User: The target is a putative bacterial endonuclease: MKKSNVYLLTNKYNTVIYVGVTTDLVRRIYEHKTGVFRGFSYRYNCTKLVYYEEYSNMDMAIEREKQIKAGNRRRKEYLIRSTNPEWVDLAKEWLFPYV
The starting nanobody, numbered sequentially along its chain, is: QVQLAESGGGLVQAGGSLRLSCAASGRTLSDYLMGWFRQAPGKERDFVAGIDWSTGSTYYADSVKGRFTITRDNYKNTLYLQMDSLKPEDTAVYYCKGTDLGRVGGPAEIVWGQGTLVTVSS

Modelled complex:
């Protein structure tokens, strides 16, 4: 069964929140942190992973992504604080030397 | 909780090969991000190679690309590192690391093995 994730990135000051969806969370976060992925998150230096959810398929993850994007900042902050009240980089201790 | 035990370290001449094993017990690794790290004397622990157990995606430090290969055996619940074309600079204690990512984001649970020494002589 192929897993998918919805995830939230922010900058070091927690002022911009990016919402994304992927079928390979670890690879996608690596791409964000190394600057390979040149979209909105790159332009605003959103490389800190502050939240994610797993789904059993991509359709469910896409629907969740749309729901989160439609919400205001307060709702996104609520999700983050529910599991990560310190807003730490959840990927900091994964594998890669990050900056 | 998972427990990790490395084996396969030893003394080898430059240009030689060695295979490290990391046997996991207590839990399956299905939600783990698994990796190899190494620490040379007087240096910090450095990333070597990693594998996302669920997707099979692999990652390598630039210093080992093309020489080292990380693999997994889901049946044996074991992570491997095949080290070819070894250099004296590869001399270090090699550690296995498991990171349990979880299904909904929060700080990950981390476990380390005790390490296995690899010495590459010139």
């Amino acid at each position: 069964m192929k897993k998918s994730n919805v995830y939230l990135l922010t900058n070091k000051y927690n002022t911009v929140i990016y919402v994304g969806v992927t079928t390979d969370l670890v690879r996608r976060i690596y791409e964000h942190k190394t600057g390979v992925f040149r979209g909105f998150s790159y332009r605003y230096n959103c490389t800190k992973l502050v939240y994610y959810e797993e789904y059993s398929n991509m359709d469910m993850a896409i629907e969740r992504e749309k729901q989160i994007k439609a919400g205001n900042r307060r709702r996104k902050e609520y999700l983050i604080r529910s599991t990560n009240p310190e807003w730490v980089d959840l990927a900091k201790e994964w594998l890669f030397p990050y900056v | 909780q998972v427990q990790l035990a490395e084996s396969g370290g030893g003394l080898v001449q430059a240009g030689g090969s060695l295979r490290l094993s990391c046997a996991a017990s207590g839990r399956t690794l299905s939600d783990y991000l698994m990796g190899w790290f190494r620490q040379a004397p007087g240096k910090e622990r450095d990333f070597v190679a990693g594998i996302d157990w669920s997707t099979g995606s692999t990652y390598y430090a630039d210093s080992v690309k093309g020489r080292f290969t990380i693999t997994r055996d889901n049946y044996k619940n074991t992570l491997y590192l095949q080290m070819d074309s070894l250099k004296p600079e590869d001399t270090a204690v090699y550690y296995c690391k498991g990171t349990d990512l979880g299904r909904v984001g929060g700080p990950a649970e981390i476990v380390w093995g005790q390490g296995t020494l690899v010495t590459v002589s010139s």
Every structure and binding outcome here is predicted rather than measured.

The first candidate has I51F, Y59F, G105L and A108D. Binder Y59 rests on target V26, R27 and F96 and hydrogen-bonds to R27's backbone. Binder G105 hydrogen-bonds to target Y52 and T83, while I51 and A108 graze target L95 and W94. Does predicted binding improve?

Model: No, it is far weaker, with no reliable pose. Losing the tyrosine hydroxyl or crowding the glycine site could be responsible, but four simultaneous mutations obscure the cause.

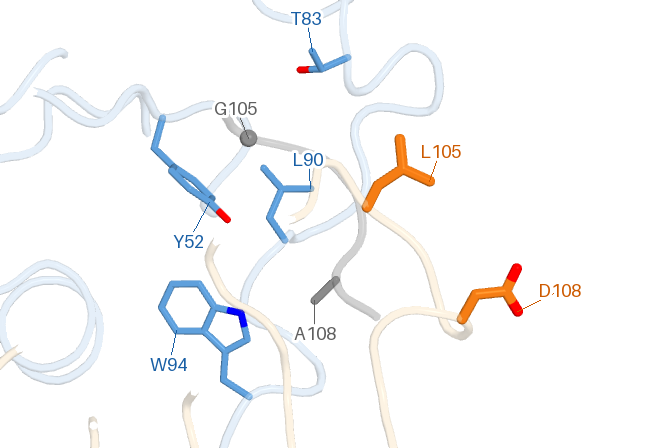
G105L and A108D overlaid on the parent pose near target Y52, T83, L90 and W94, with old side chains gray, new ones orange and target residues blue. Here and below, any dashes link polar atoms that lie close in one sampled model; the text follows the consensus of the predictions, so the two can differ.

User: L33F and G35N change CDR1, where L33 nestles against target V26, W94 and L95, and G35 brushes target L95. Keep or toss, on predicted binding?

Model: Toss; it worsens sharply, and no convincing complex emerges. Both replacements add bulk beside a hydrophobic patch that may have little spare room.

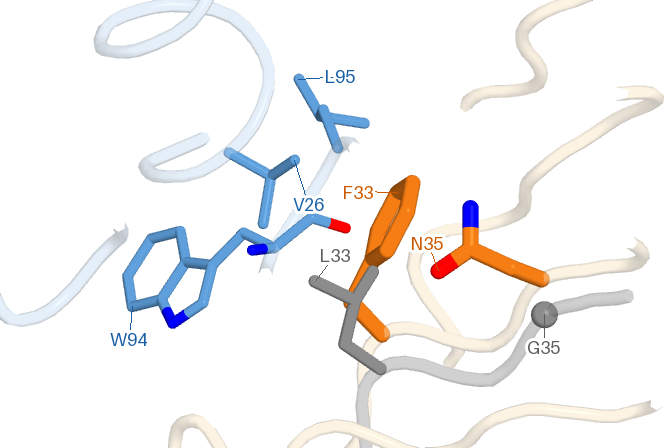
L33F and G35N beside target V26, W94 and L95.

User: Take S54N, T55E, T99L and G106W. S54 has no steady contact, T55 skims target T23 and D24, T99 target E93 and W94, and G106 target Y52, T83 and L90. Claim: predicted binding stays about equal. True or false?

Model: False; it is much worse, and the placement is uncertain. Glutamate might repel target D24, or tryptophan might not fit.

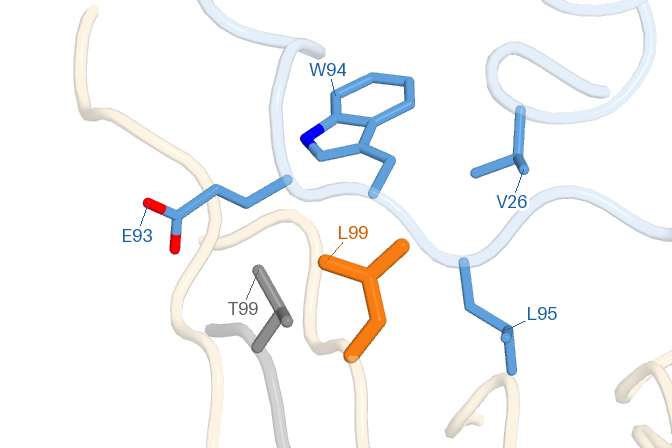
T99L near target V26, E93, W94 and L95.

User: G50 in CDR2 grazes target L95, and R103 in CDR3 holds target E54 through a salt bridge, packing and a backbone hydrogen bond. Is binding predicted to improve with G50S and R103Q?

Model: No, it drops steeply, without a dependable pose. Glutamine cannot form that salt bridge, though serine crowding target L95 could also matter.

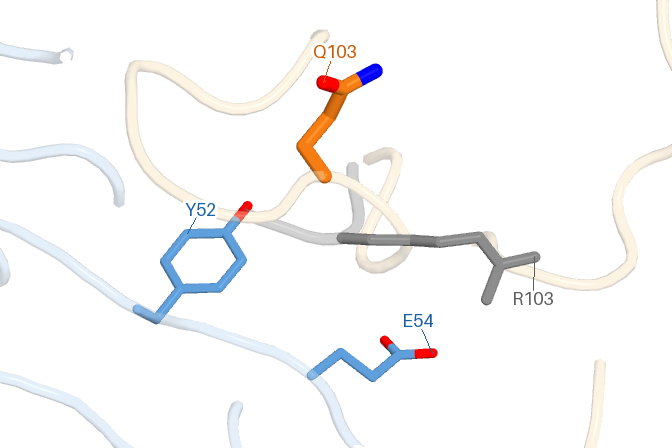
R103Q beside target Y52 and E54.

User: G106V and P107S alter CDR3. G106 lightly touches target Y52, T83 and L90, and P107 has no steady partner. Keep or toss?

Model: Keep; predicted binding improves, and this becomes the parent sequence. Both new residues only graze the target, V106 at Y52 and L90, and S107 at V88 and L90. However, the pose shifts: binder K97 gains a salt bridge to target E93, and binder T99 packs against E93 and hydrogen-bonds to its backbone. The benefit probably comes indirectly, through how the loop sits.

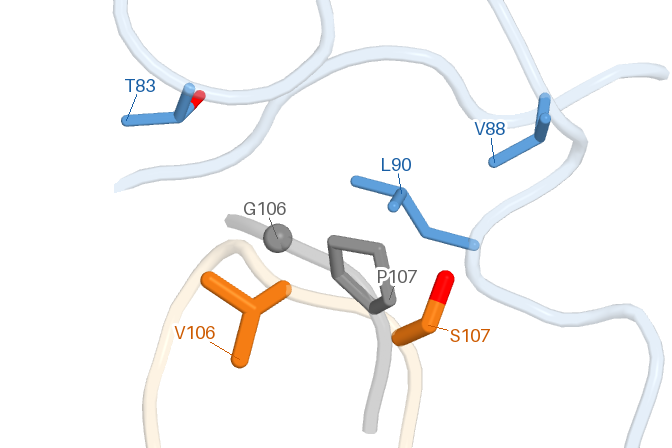
G106V and P107S near target T83, V88 and L90.

User: Next are V104N and V106A. V104 now lies against the target strand at Y52, E53 and E54, and V106 brushes target Y52 and L90. Claim: this candidate and the parent sequence are predicted to bind about equally.

Model: False; the candidate is far weaker. N104 only skims the strand, A106 stays peripheral, and binder T99 loses its hold on target E93. Binder R103 regains a salt bridge to target E54, which apparently cannot make up for the looser packing.

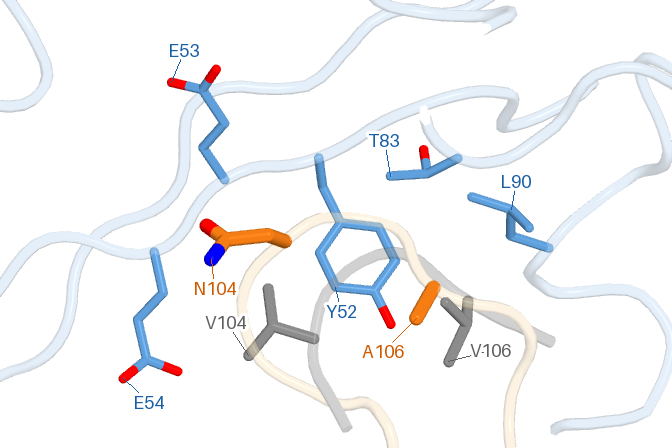
V104N and V106A near target Y52, E53, E54 and T83.

User: What about L33Y with Y59F? L33 sits on target V26, W94 and L95. Y59 covers target V26, R27, Y30 and F96 and hydrogen-bonds to R27's backbone. Is predicted attachment better?

Model: No, it is much poorer, with no trustworthy pose. Tyrosine may be oversized at 33, and phenylalanine lacks the hydroxyl at 59.

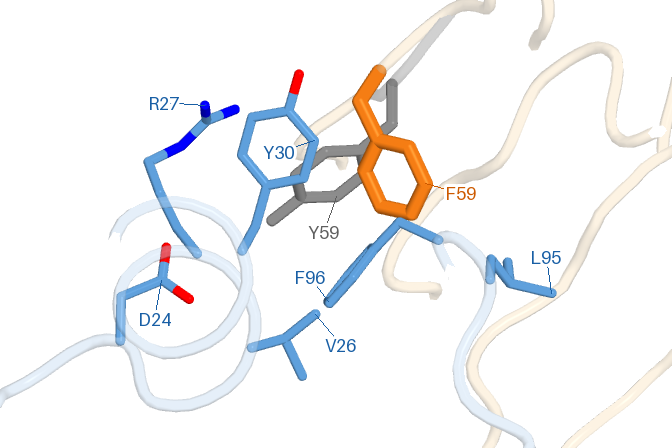
Y59F overlaid on the parent pose near target V26, R27, Y30 and F96.

User: Consider D52Y, Y59L, G105L and S107F. Binder D52 sits near the like-charged target D24, Y59 lies on the target's V26–Y30 helix, G105's backbone bonds to target Y52, and S107 grazes target V88 and L90. Keep or toss?

Model: Toss; predicted binding falls a long way, and no pose is convincing. Any relief of charge repulsion is perhaps outweighed by the added bulk or the missing ring at 59.

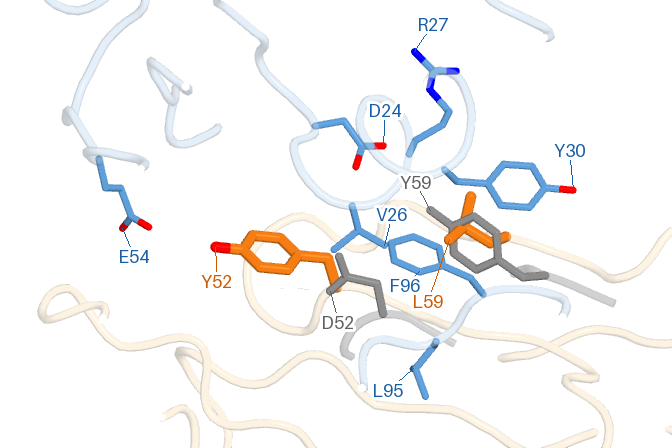
Y59L and D52Y near target D24, V26, R27 and Y30.

User: L33I and V104P replace the residues lying on target V26, W94 and L95 and on target Y52 to E54, respectively. Claim: predicted binding is about unchanged.

Model: False; it is far worse. I33 keeps all three partners, but P104 loses target E53, and binder G105 loses its hydrogen bond to target Y52. Proline may distort the loop along the strand, although it is not tested alone.

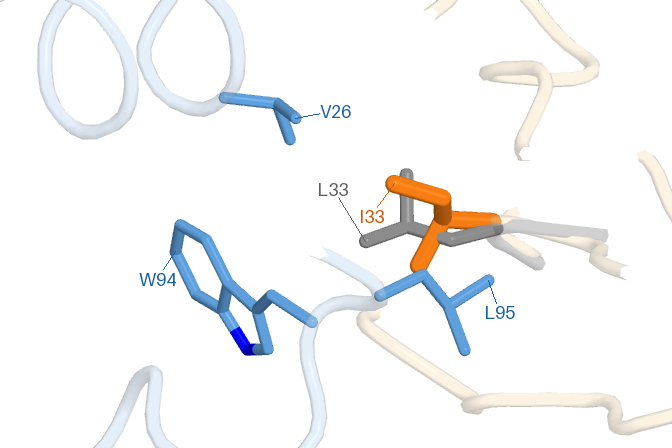
L33I against target V26, W94 and L95.

User: Now L33V, D52R, Y59D and G105L. The old residues respectively meet the target's hydrophobic patch around L95, its D24, its helix at R27 and its Y52. Does the model show tighter binding?

Model: No, much weaker binding, with no settled placement. Arginine could in principle complement target D24, but valine and aspartate offer less packing surface than the residues they replace.

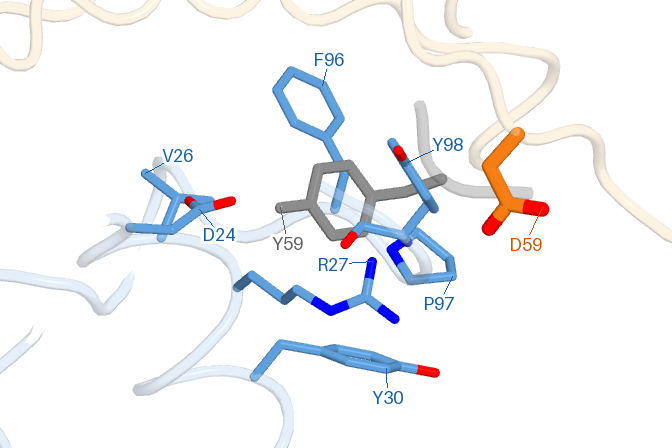
Y59D near target D24, V26, R27 and Y30.

User: I51 has no steady contact in the parent sequence, while V104 packs along target Y52, E53 and E54. I51F and V104Y: keep or toss?

Model: Toss; expected binding is far worse. F51 just reaches target L95, and Y104 packs only against target E53. Binder G105 loses its bond to target Y52, and T99 its packing on target E93, suggesting that CDR3 is displaced.

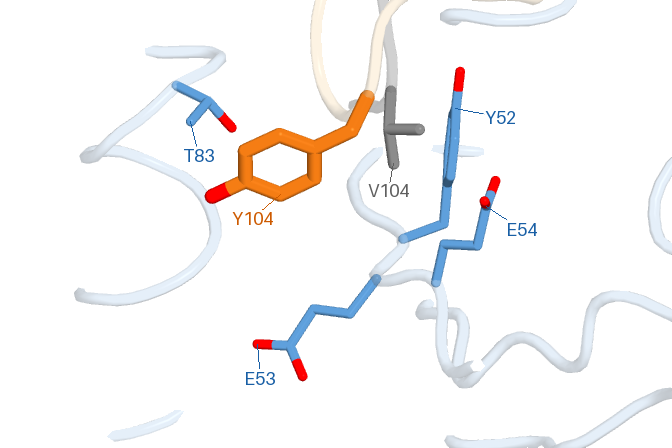
V104Y beside target Y52, E53, E54 and T83.

User: Another candidate combines G50L, D52E, K97F and G105W. G50 brushes target L95, D52 neighbors target D24, and G105 bonds to target Y52. K97 grips target E93 by a salt bridge and a backbone hydrogen bond, and leans on target L95. Claim: predicted binding is about the same.

Model: False; it is much worse, and the complex is poorly defined. Phenylalanine cannot reproduce lysine's polar bonds, and large residues at both glycine sites may clash.

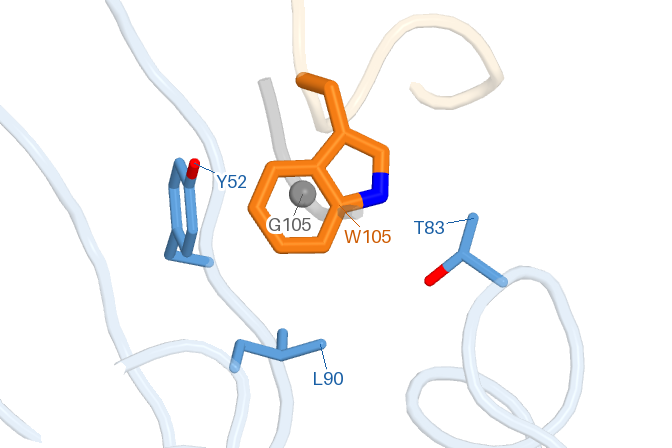
G105W near target Y52, T83 and L90.

User: Do D31N, D52S, V104P and S107P strengthen predicted binding? D31 has no steady contact, D52 is near target D24, V104 spans target Y52 to E54, and S107 skims target V88 and L90.

Model: No, they weaken it greatly. N31 and S52 make no lasting contact, P107 packs against target L90, and P104 retains only target Y52. Reduced contact with the strand is a plausible cause.

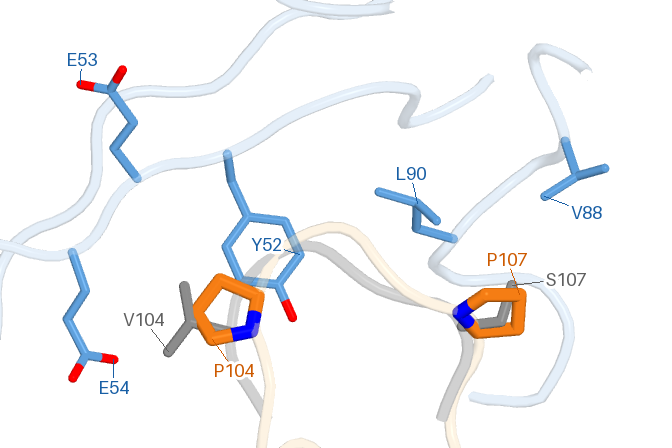
V104P and S107P near target Y52, E53, E54 and L90.

User: Try G50M, D52Q, V104M and I110L. G50 grazes target L95, D52 neighbors target D24, V104 lies along the target strand, and I110 rests on target E93. Keep or toss?

Model: Toss; modelled binding is far poorer, with no credible pose. The methionines may be too long for their sites, but no contacts are available to confirm this.

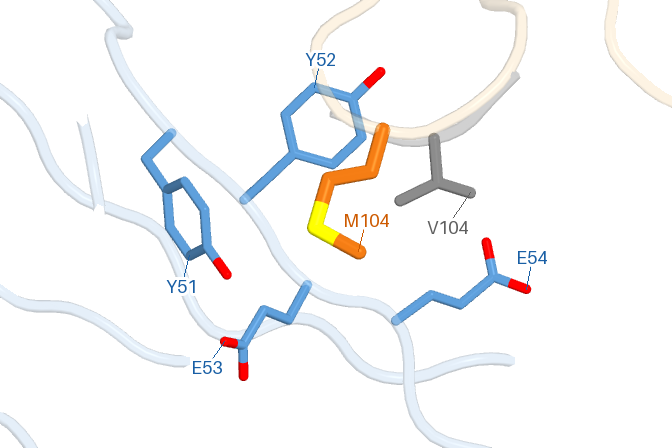
V104M beside target Y51, Y52, E53 and E54.

User: Then come D52N, T55N, T99V and G102S. D52 sits near target D24, which T55 grazes. T99 hydrogen-bonds to target E93's backbone and packs against E93 and W94, while G102 has no steady contact. Claim: predicted binding matches the parent sequence.

Model: False; this candidate is better and becomes the parent sequence. N52 removes the like-charge pairing, lightly touching target D24 and V26, and N55 hydrogen-bonds to D24. V99 gives up threonine's bond and only skims target E93 to L95, and S102 finds no partner. Neutral hydrogen-bond donors probably suit the acidic D24, though no mutation is isolated.

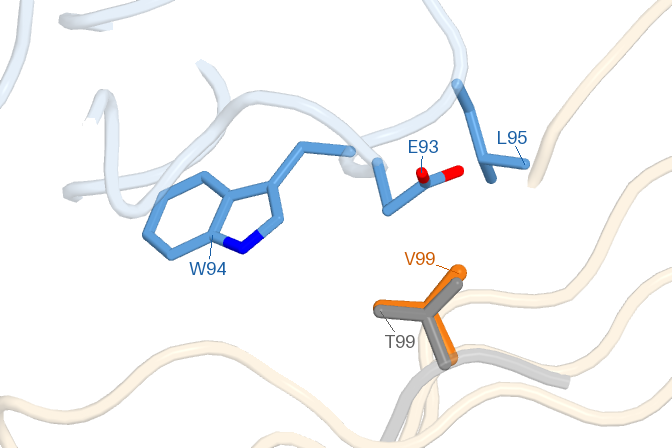
T99V near target E93, W94 and L95.

User: G105 bonds through its backbone to target Y52, and S107 brushes target V88 and L90. Do G105L and S107W improve predicted binding?

Model: No, it is far worse. L105 keeps the bond and packs against target Y51, Y52 and T83, W107 has no steady contact, and binder V104 loses target E53. The contacts do not readily explain so large a drop.

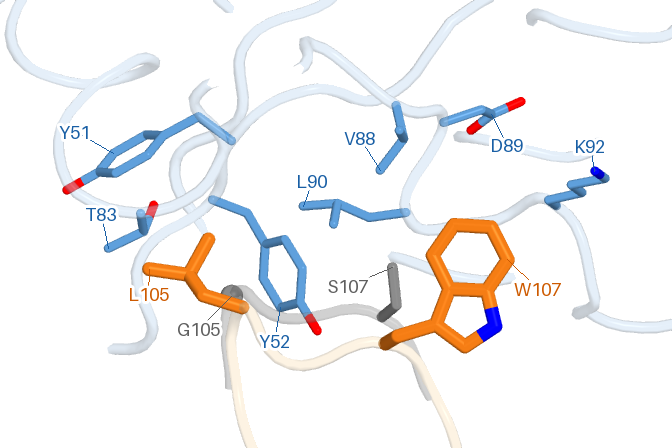
G105L and S107W near target Y51, Y52, T83 and L90.

User: N55T, V99T, V106G and S107P restore starting residues. N55 bonds to target D24, while V99 skims target E93 to L95, and V106 and S107 graze the area around target L90. Keep or toss?

Model: Toss; predicted binding worsens. T99 recovers its bond and packing with target E93, binder F47 gains target P97, and G106 and P107 touch only lightly. T55 loses the bond to target D24. This suggests that the four replaced residues help as a group, and that T99's bond cannot compensate.

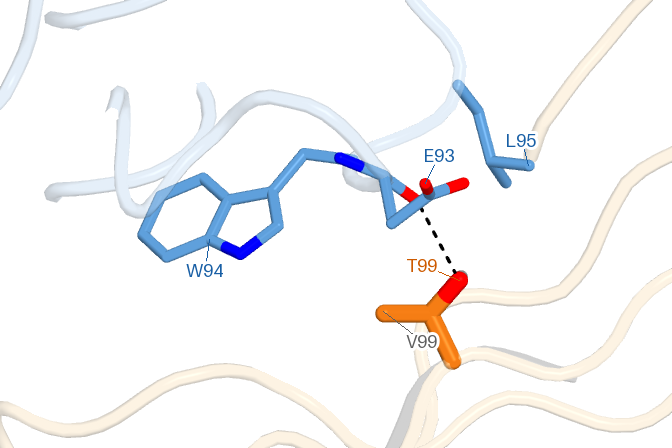
V99T near target E93, W94 and L95.

User: Take N52R, L101E, V104H and V106F. N52 grazes target D24 and V26, L101 packs against target W94, V104 follows the target strand, and V106 brushes target Y52 and L90. Claim: predicted binding is about equal.

Model: False; it is much weaker, and no pose is reliable. Glutamate is a poor replacement for leucine against tryptophan, and the two new rings may crowd CDR3.

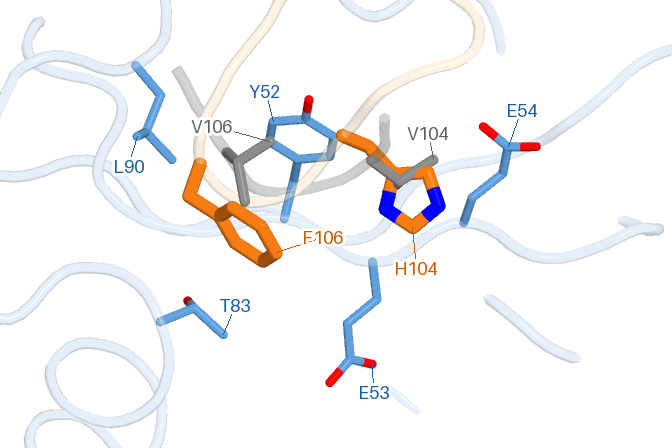
V104H and V106F near target Y52, E53, E54 and L90.

User: M34 and G35 barely reach target L95, N52 skims target D24 and V26, and V104 covers target Y52 to E54. Is binding predicted to be better with M34F, G35L, N52F and V104Q?

Model: No, it is far worse. L35 packs against target L95, Q104 packs against target Y52 and bonds to E54's backbone, and neither phenylalanine makes steady contact. The pose shifts, bringing binder F37 onto target F96 and P97. Binder Y59 trades its R27 bond and Y30 packing for a bond to target D24, which N55 releases. The added bulk seems to push the binder into a less favorable arrangement.

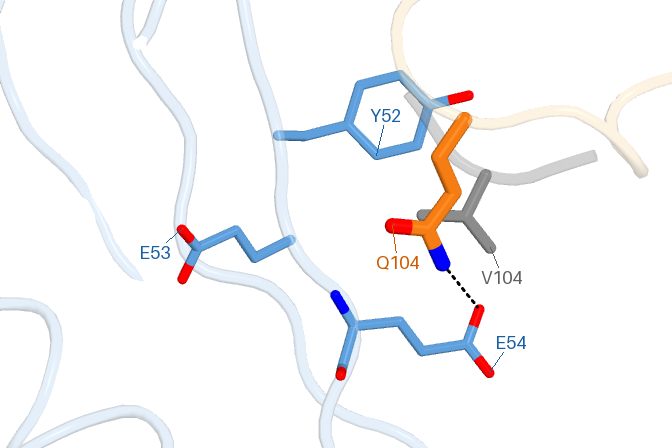
V104Q beside target Y52, E53 and E54.

User: Which design is best overall, and what does this target want?

Model: The best carries G106V and P107S plus D52N, T55N, T99V and G102S. It is predicted to bind far better than the start, with a confidently modelled interface: QVQLAESGGGLVQAGGSLRLSCAASGRTLSDYLMGWFRQAPGKERDFVAGINWSNGSTYYADSVKGRFTITRDNYKNTLYLQMDSLKPEDTAVYYCKGVDLSRVGVSAEIVWGQGTLVTVSS

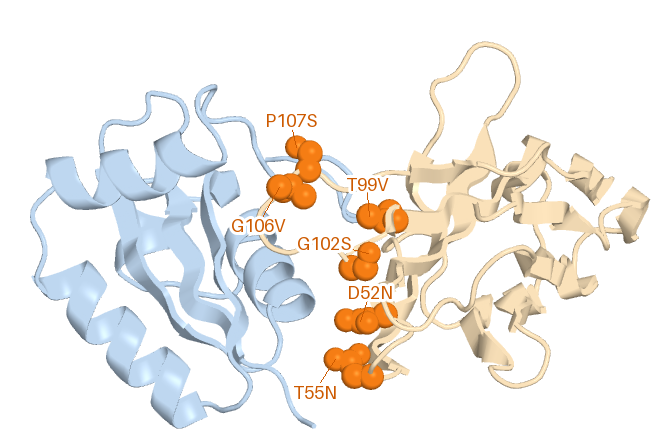
The whole final complex, with the target pale blue, the binder pale orange and side chains differing from the start as orange spheres.

The predictions favor hydrophobic cover for target V26, W94 and L95, supplied by binder L33, F37, F47 and L101. They favor tyrosine at binder 59, packing on the helix and bonding to target R27's backbone. Target E93 suits a positive K97 with I110 alongside, and target D24 suits neutral asparagines at binder 52 and 55. Along the target's Y52–E54 strand, they favor compact V104 and G105 with its backbone hydrogen bond, followed by V106 and S107.

They disfavor candidates that enlarge binder glycines 35, 50 or 105, replace L33, Y59 or V104, or put aromatic bulk at 106 or 107. Because mutations always come in groups, these preferences are inferences from combinations, and extra contacts alone do not guarantee better predicted binding.